Engineer: The target is a DUF5675 domain-containing protein from Pyramidobacter.

Target sequence: MSGRRCKTPVKGPLSFGAWVNIYEARDESRFELDNREELTFNREHGFFTWMFDFETRYLLIPKMCGDGRYWRPHIFAMVKALRKSHGCIGAYCVTKRDPRVYMRVLGGELVKQEHEDGKTYSYILVTPENTRVREGDMDGQ

Starting antibody Fv: VH: QVQLQESGPGLVKPSETLSLTCTVSGFSISGQVWHWVRQAPGKGLEWLGVIPSPVVTLYNTPFTSRLTISVDTSKNQFSLKLSSVTAADTAVYYCAREAPFSELHWGQGTLVTVSS VL: EIVLTQSPDFQSVTPKEKVTITCRASQSVSKYLHWYQQKPDQSPKLLIKHASELLSGIPSRFSGSGSGTDFTLTINSLEAEDAATYYCQQVYSMRLTFGQGTKLEIK

In silico complex, binder last:
């Protein structure tokens, strides 16, 4: 498990296309934006995509590439802001990787798993109450 | 009481950059959702963009090439820069905080005139 | 982009009459629509949230209705102070949009 993280952290600055190539190689899927997906890009840190679902009140995070230590605290600051303005419950993430490793870093709750075409998709809900991500570090850094 | 105050030059020359600051008092800028909206004289309200977090911005599509919205948490301020202005950018510019259930709480507005 | 179209653009109205302003969305926004009143040289003032929830301190002659794509703001007995421009705003999307406005004047 830890040995398969031999992929070193990629750091910028890189073009968006270069970040997409890294994403496609790691995720083994093509990068395609849904019409409702919003893209946040930073040459130094990569990108993530998101959609706020007004019915479930989840902030969906379909795609992420780059520096997770940079993005995650900011995503949680966004969850907290959206909780005040839109009743956001938390960030709803999907991964094809082992959810136990993912949740050790982020916290959260495994909501469901789906098996499709030999791949397992794990859906994790990370809320202010169950996260291991520290928001305070963003104000100083 | 939360107060929002827009500030910046009232007159900007065509082709230059319009630069405004919204100063927030009575409330921390961190952890809130902030908007810029403008209104040309005699016209309707036009949404410019939103900052749901300091590193996440959304811009109204016509403005994506000219507009930058940013946050300075140490000064409790957020800013708007609109490049390459023309007379069509003459407007009252409002900053606003998004309150619970998507209610906007508006600043007083500041008139910016684009003229030679 | 969610487009909001108000009707009418302008209406000259006699005091104590009933006024109806409509807002049509280009796609469903559920109940996530607000109504603002704006008087000259003032910031917009929220009147109604979520299509029909009247804010505290707003006179009961104001009401709102609708869901999905078709919404209505009603002033049941117009007062002189209600002369203003009225805007609908959808809050279904993080990308906010406003109707073009309806200006009411007193005859």
């Amino acid at each position: 498990m830890s040995g398969r993280r031999c992929k070193t952290p990629v750091k910028g600055p890189l073009s968006f296309g270069a970040w997409v190539n890294i994403y496609e190689a790691r995720d083994e899927s093509r990068f395609e934006l849904d019409n409702r997906e919003e893209l946040t890009f930073n040459r130094e840190h990569g990108f993530f995509t998101w959609m706020f679902d007004f019915e479930t009140r989840y902030l969906l995070i379909p795609k992420m590439c780059g520096d997770g230590r940079y993005w995650r605290p900011h995503i949680f600051a966004m969850v907290k802001a959206l909780r005040k303005s839109h009743g956001c419950i938390g960030a709803y993430c999907v991964t094809k990787r082992d959810p136990r490793v993912y949740m050790r870093v982020l916290g959260g709750e495994l909501v469901k798993q789906e098996h499709e075409d030999g791949k397992t998709y794990s859906y994790i809900l990370v809320t202010p109450e169950n996260t291991r991500v520290r928001e305070g570090d963003m104000d100083g850094q | 009481q939360v107060q929002l105050q827009e500030s910046g030059p009232g007159l900007v020359k065509p082709s230059e950059t319009l630069s405004l600051t919204c100063t927030v008092s009575g409330f921390s800028i961190s952890g809130q959702v902030w908007h810029w909206v403008r209104q040309a004289p005699g016209k309707g309200l036009e949404w410019l963009g939103v900052i749901p977090s300091p590193v996440v911005t959304l811009y109204n599509t016509p403005f994506t090439s000219r507009l930058t919205i940013s946050v300075d948490t140490s000064k409790n301020q957020f800013s708007l820069k609109l490049s390459s202005v023309t007379a069509a950018d003459t407007a009252v510019y409002y900053c606003a905080r998004e309150a619970p259930f998507s209610e906007l709480h508006w600043g007083q507005g500041t008139l910016v005139t684009v003229s030679s | 982009e969610i487009v909001l179209t108000q009707s009418p653009d302008f209406q000259s109205v006699t005091p104590k009459e009933k006024v109806t302003i409509t807002c049509r969305a280009s796609q469903s926004v559920s109940k996530y629509l607000h109504w603002y009143q704006q008087k000259p040289d003032q910031s917009p003032k929220l009147l109604i949230k979520h299509a029909s929830e009247l804010l505290s301190g707003i006179p009961s002659r104001f009401s709102g209705s609708g869901s999905g794509t078709d919404f209505t703001l009603t002033i049941n007995s117009l007062e002189a102070e209600d002369a203003a421009t009225y805007y609908c705003q959808q809050v279904y999307s993080m990308r906010l949009t406003f109707g073009q406005g309806t200006k009411l004047e007193i005859k």

Analyst: All structures and binding effects here are model predictions, and experiments could show otherwise.

Engineer: Numbering sequentially along each chain, what does heavy P52L in CDR-H2 do?

Analyst: Predicted affinity rises, and this becomes the working design. Proline rests against target M78, while leucine also reaches target W50 and L82. Heavy S53 loosens its contact with M78, but fuller coverage of this hydrophobic patch probably outweighs that.

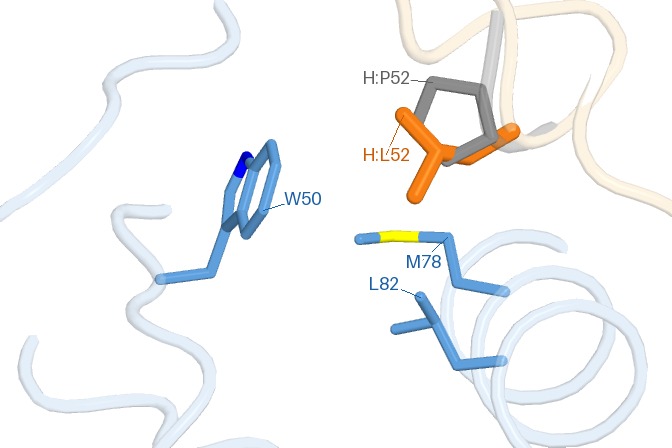
Heavy P52L, with the old side chain in gray, the new one in orange, and target W50, M78 and L82 in blue. Throughout, dashed lines are the polar contacts of just the one model drawn; the discussion ignores those that don't recur across predictions.

Engineer: And heavy L58V, in the same loop?

Analyst: Predicted affinity holds about level, so leucine stays. The shorter valine still lies against target E38 and W50, suggesting that either aliphatic side chain serves. Light M94 loses a contact with target H86 at no apparent cost.

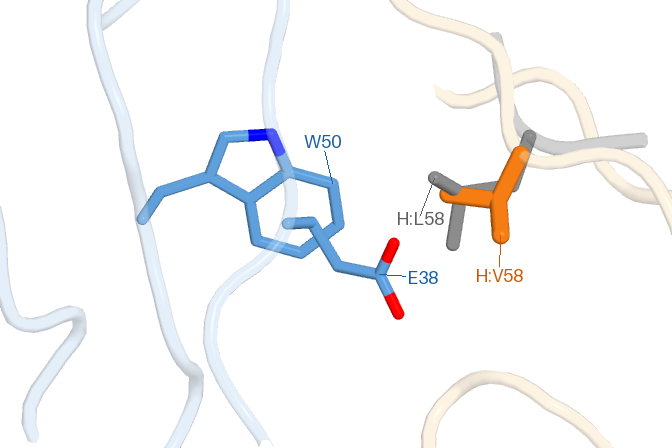
Heavy L58V beside target E38 and W50.

Engineer: What about light Y92F in CDR-L3?

Analyst: It is expected to bind about equally well and is not kept. Tyrosine grazes target F54, and phenylalanine only brushes target R36 and F54. The hydroxyl seems to contribute little in this design.

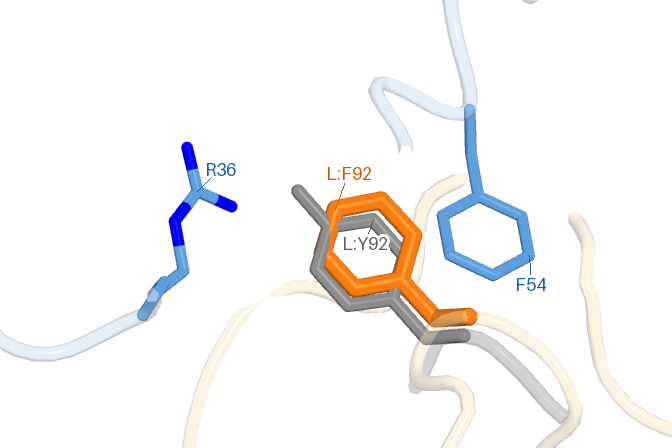
Light Y92F with target R36 and F54.

Engineer: How does heavy G31S/S102F with light S93E/R95Q fare?

Analyst: Predicted affinity falls sharply, and the variant is dropped. In the working design, heavy G31 and light S93 only skim the target, heavy S102 makes a backbone hydrogen bond with target S85, and light R95 forms a salt bridge with target E38. Neutral glutamine cannot keep that charge pair, which may matter. However, the variant has no reliable modelled placement, and no substitution can be blamed individually.

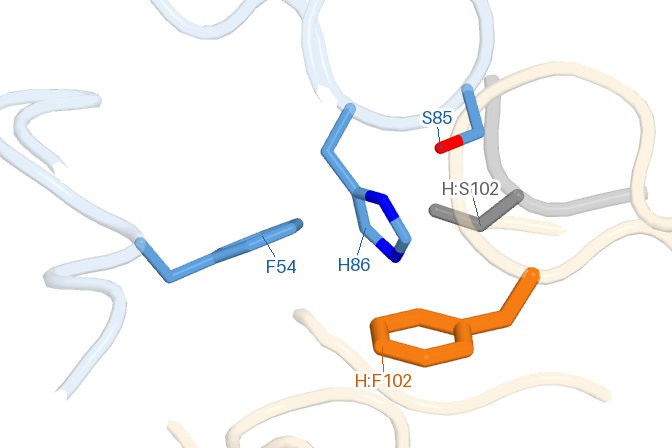
Heavy S102F with target F54, S85 and H86.

Engineer: What happens with heavy E98L in CDR-H3?

Analyst: There is little change in predicted affinity, and glutamate stays. Leucine still sits against target S85 and H86 but gives up the hydrogen bond to H86, while heavy L52 loses contact with target M78. That hydrogen bond appears dispensable, or nonpolar contact makes up for it.

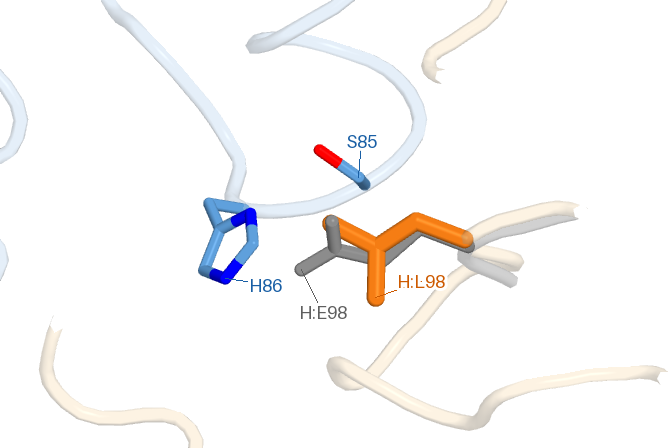
Heavy E98L next to target S85 and H86.

Engineer: Back in CDR-H2, what about heavy S53L?

Analyst: This is expected to be a weaker binder, so it is set aside. Serine hardly reaches target H74, A77 and M78, whereas leucine presses against them. Meanwhile heavy V33 loses target A81, and heavy V56 loses target F48. The extra bulk may shift how the loops sit on the helix, so a local gain in contact need not help overall.

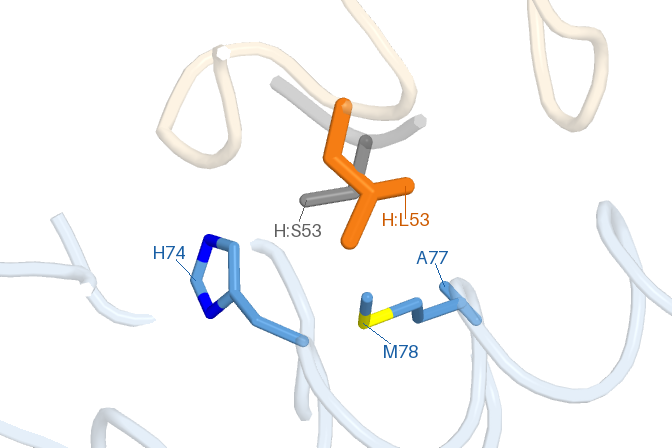
Heavy S53L with target H74, A77 and M78.

Engineer: And heavy V33W in CDR-H1?

Analyst: Predicted affinity falls, and valine stays. Valine fits against target A81 and S85, while tryptophan meets target L82 instead. Heavy L52 trades target W50 and L82 for A81, and heavy V56 loses target F48, although heavy V55 picks up target W71. The large ring plausibly crowds L52 off its patch.

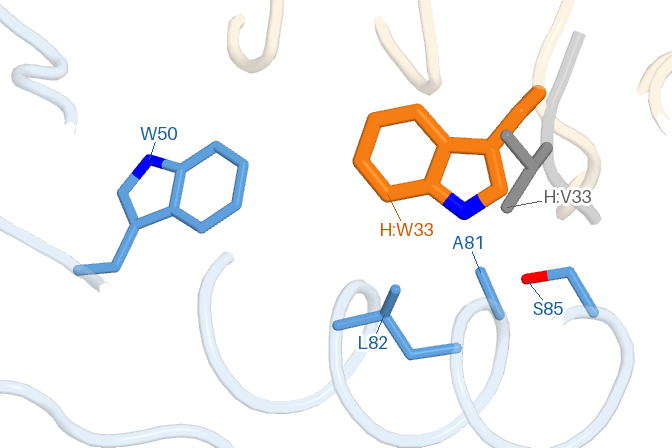
Heavy V33W among target W50, A81, L82 and S85.

Engineer: What comes of heavy P54Y/V56N/L58Q with light V91W?

Analyst: It is expected to be a much weaker binder and is not carried forward. Beforehand, heavy P54 touches target Q141, heavy V56 covers target F48, W50 and M78, heavy L58 meets target E38 and W50, and light V91 grazes target F54. Polar amides probably suit the hydrophobic patch poorly, and the new rings might clash. With no dependable model of this complex, those possibilities remain unresolved.

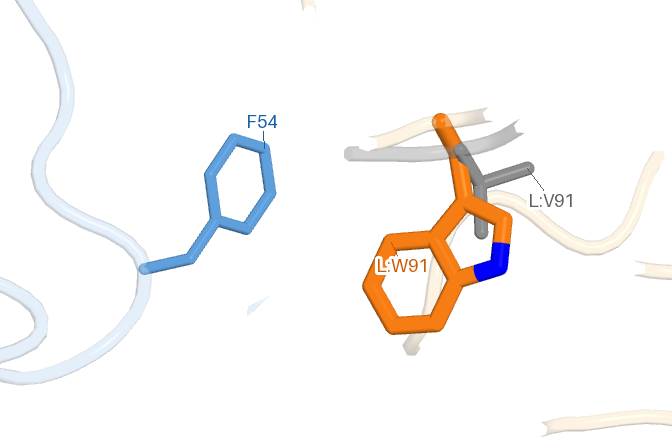
Light V91W near target F54, with the variant overlaid on the earlier design's pose.

Engineer: What does heavy S53D do?

Analyst: The variant is expected to be a stronger binder and becomes the working design. Where serine only skims the helix, aspartate rests against target H74 and hydrogen bonds to it. A compact polar acceptor seems to suit the histidine better than leucine does. Heavy V56 loses target F48 here too, so that loss alone is unlikely to explain the S53L result.

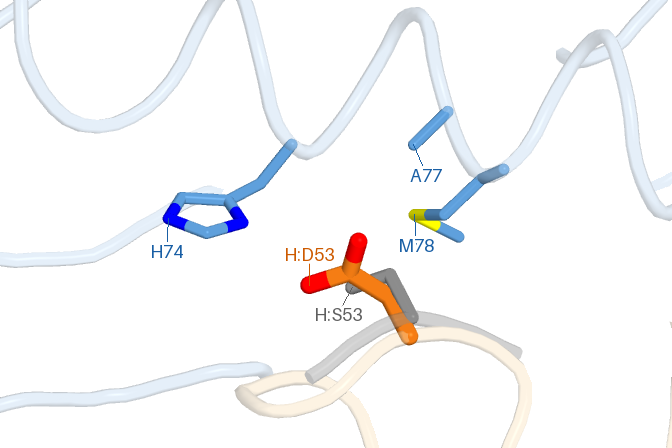
Heavy S53D with target H74, A77 and M78.

Engineer: And light R95E in CDR-L3?

Analyst: Predicted affinity falls steeply, so arginine stays. It lies against target E38 and forms a salt bridge with it, whereas glutamate would bring like charges together. The variant cannot be placed with confidence, so repulsion is an inference, but this single substitution does show that the position matters in the predictions.

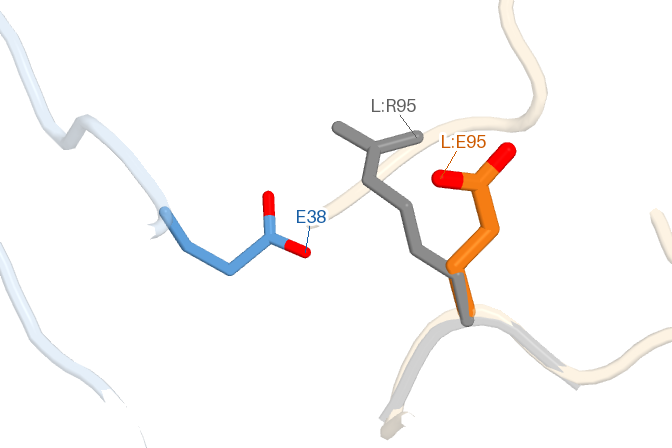
Light R95E near target E38, with the variant overlaid on the earlier design's pose.

Engineer: How about heavy S102P in CDR-H3?

Analyst: Predicted affinity rises, and proline joins the working design. Serine hydrogen bonds to target H86 and, backbone to backbone, to target S85. Proline instead nestles against target F54 and H86, and heavy F101 also loses its backbone bond to S85. Nonpolar contact with those rings, perhaps helped by a stiffer loop, seems to be worth more than the lost bonds.

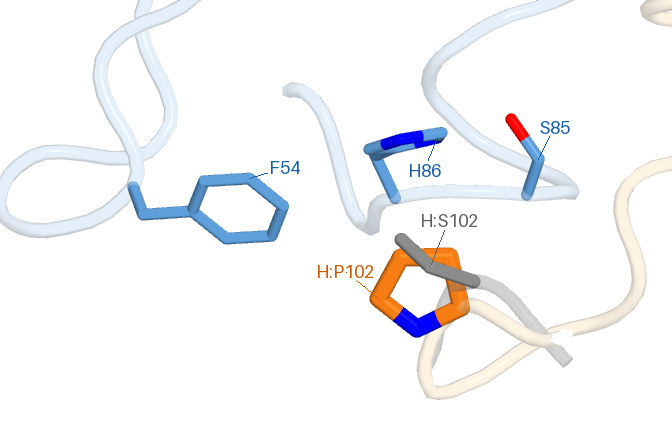
Heavy S102P beside target F54, S85 and H86.

Engineer: What about heavy V33W/V56L/A99Q/P100Q?

Analyst: A much weaker binder is expected, and the working design stands. Heavy W33 again takes target L82 while heavy L52 loses target W50 and L82, and heavy D53 loses its hydrogen bond to target H74. Heavy L56 keeps valine's contacts with target W50 and M78. In CDR-H3, the original residues only brush the target, and the glutamines engage it no better. The pattern echoes V33W alone, but the other substitutions may share in the larger fall.

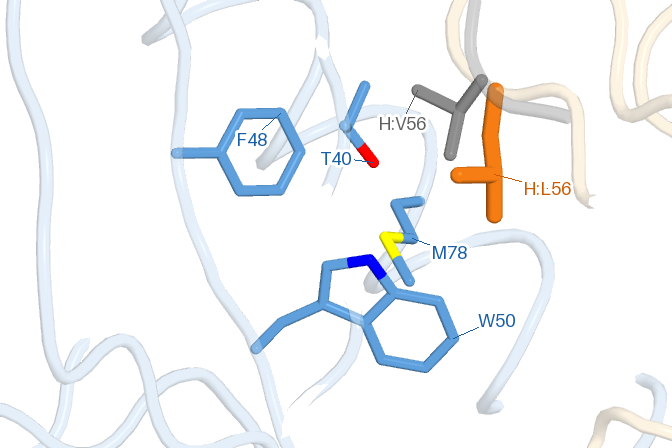
Heavy V56L with target T40, F48, W50 and M78.

Engineer: And heavy A99P by itself?

Analyst: Predicted affinity falls a long way, so alanine stays. Alanine just grazes target S85, and proline makes no consistent contact. Heavy L52 loses target M78, while light M94 gains target F54. These shifts do not explain so large an effect, though proline may restrict the CDR-H3 backbone unfavorably here.

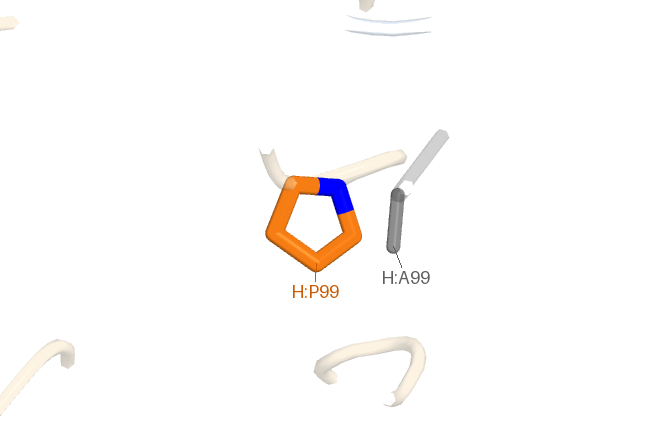
Heavy A99P, with no target residue near enough to draw.

Engineer: What happens with heavy D53S?

Analyst: Restoring serine is expected to give a far weaker binder, so aspartate remains. The hydrogen bond to target H74 disappears, leaving only glancing contact with H74 and target A77. Light Y92 also loses a hydrogen bond to target R36, while heavy V56 regains target F48. The predicted preference for aspartate therefore holds with heavy P102 in place.

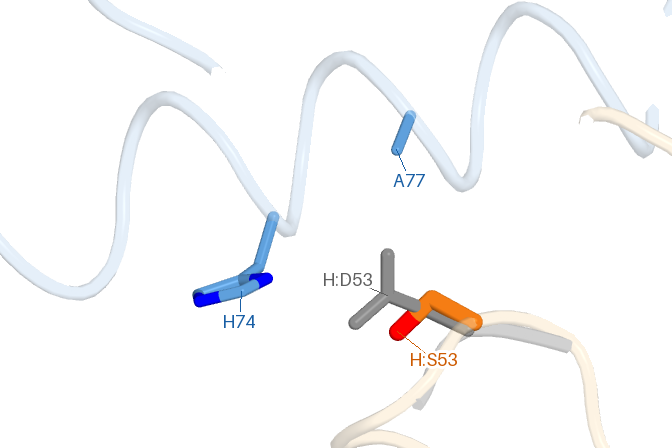
Heavy D53S with target H74 and A77.

Engineer: How does heavy S30D/V55N/F101G with light Q27D fare?

Analyst: Predicted affinity rises, and the whole set enters the working design. Heavy N55 keeps valine's contact with target H74 and adds hydrogen bonds to it and to target Y70. Heavy G101 makes a backbone hydrogen bond with target S85, which phenylalanine only brushes, perhaps because glycine frees the loop. Heavy E98 gains a hydrogen bond to S85 too.

In CDR-L1, light D27 hydrogen bonds to target N35, where glutamine has no lasting contact. In CDR-H1, heavy D30 loses serine's faint contact with target K84. The added polar pairing plausibly helps, but no single substitution can take the credit.

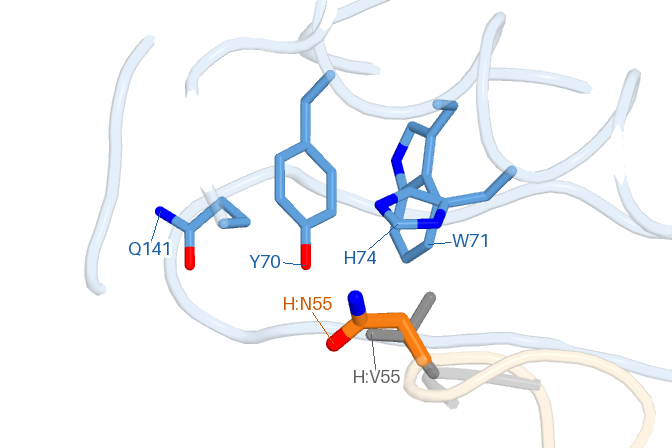
Heavy V55N with target Y70, W71, H74 and Q141.

Engineer: What about heavy F27E in CDR-H1?

Analyst: Predicted affinity is essentially unchanged, so phenylalanine stays. It has no stable contact with the target, whereas glutamate forms a salt bridge with target K84, which heavy Q32 now touches as well. The cost of stripping water from those charges may cancel their attraction.

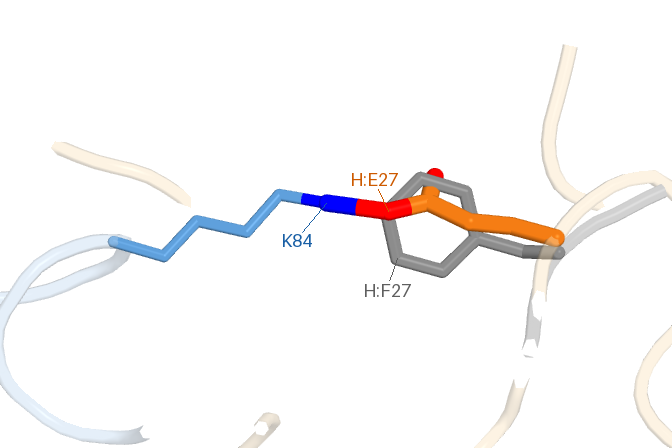
Heavy F27E beside target K84.

Engineer: Which design is best overall?

Analyst: The one carrying heavy S30D/P52L/S53D/V55N/F101G/S102P and light Q27D. It is expected to be a much stronger binder than the start, and its interface is modelled with confidence.

Final sequence: VH: QVQLQESGPGLVKPSETLSLTCTVSGFSIDGQVWHWVRQAPGKGLEWLGVILDPNVTLYNTPFTSRLTISVDTSKNQFSLKLSSVTAADTAVYYCAREAPGPELHWGQGTLVTVSS VL: EIVLTQSPDFQSVTPKEKVTITCRASDSVSKYLHWYQQKPDQSPKLLIKHASELLSGIPSRFSGSGSGTDFTLTINSLEAEDAATYYCQQVYSMRLTFGQGTKLEIK

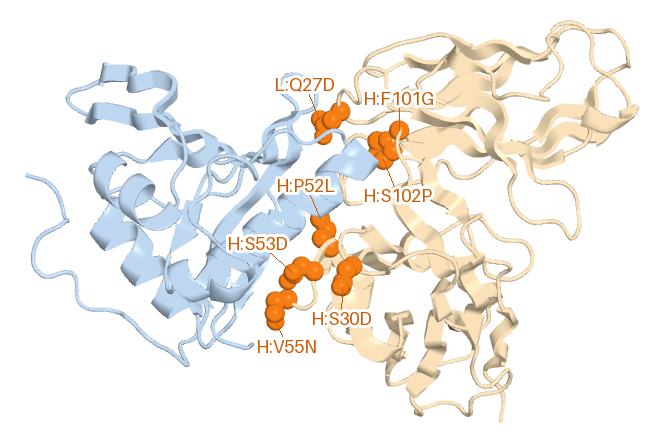
The final complex, with the target in pale blue, the binder in pale orange, and side chains that differ from the start as orange spheres.

Engineer: So what does this target want from a binder?

Analyst: The predictions favor moderate aliphatic side chains over target W50, M78 and L82: heavy L52 and V56, leucine or valine at heavy 58, and light M94 alongside. Around that patch, they favor aspartate at heavy 53 for target H74, arginine at light 95 for target E38, and proline at heavy 102 against target F54 and H86. Heavy N55, heavy G101 and light D27 supply hydrogen bonds, though they are supported only as a group with heavy D30.

They disfavor tryptophan at heavy 33, leucine or serine at heavy 53, proline at heavy 99 and a negative charge at light 95. Less certainly, they argue against polar replacements at heavy 56 and 58.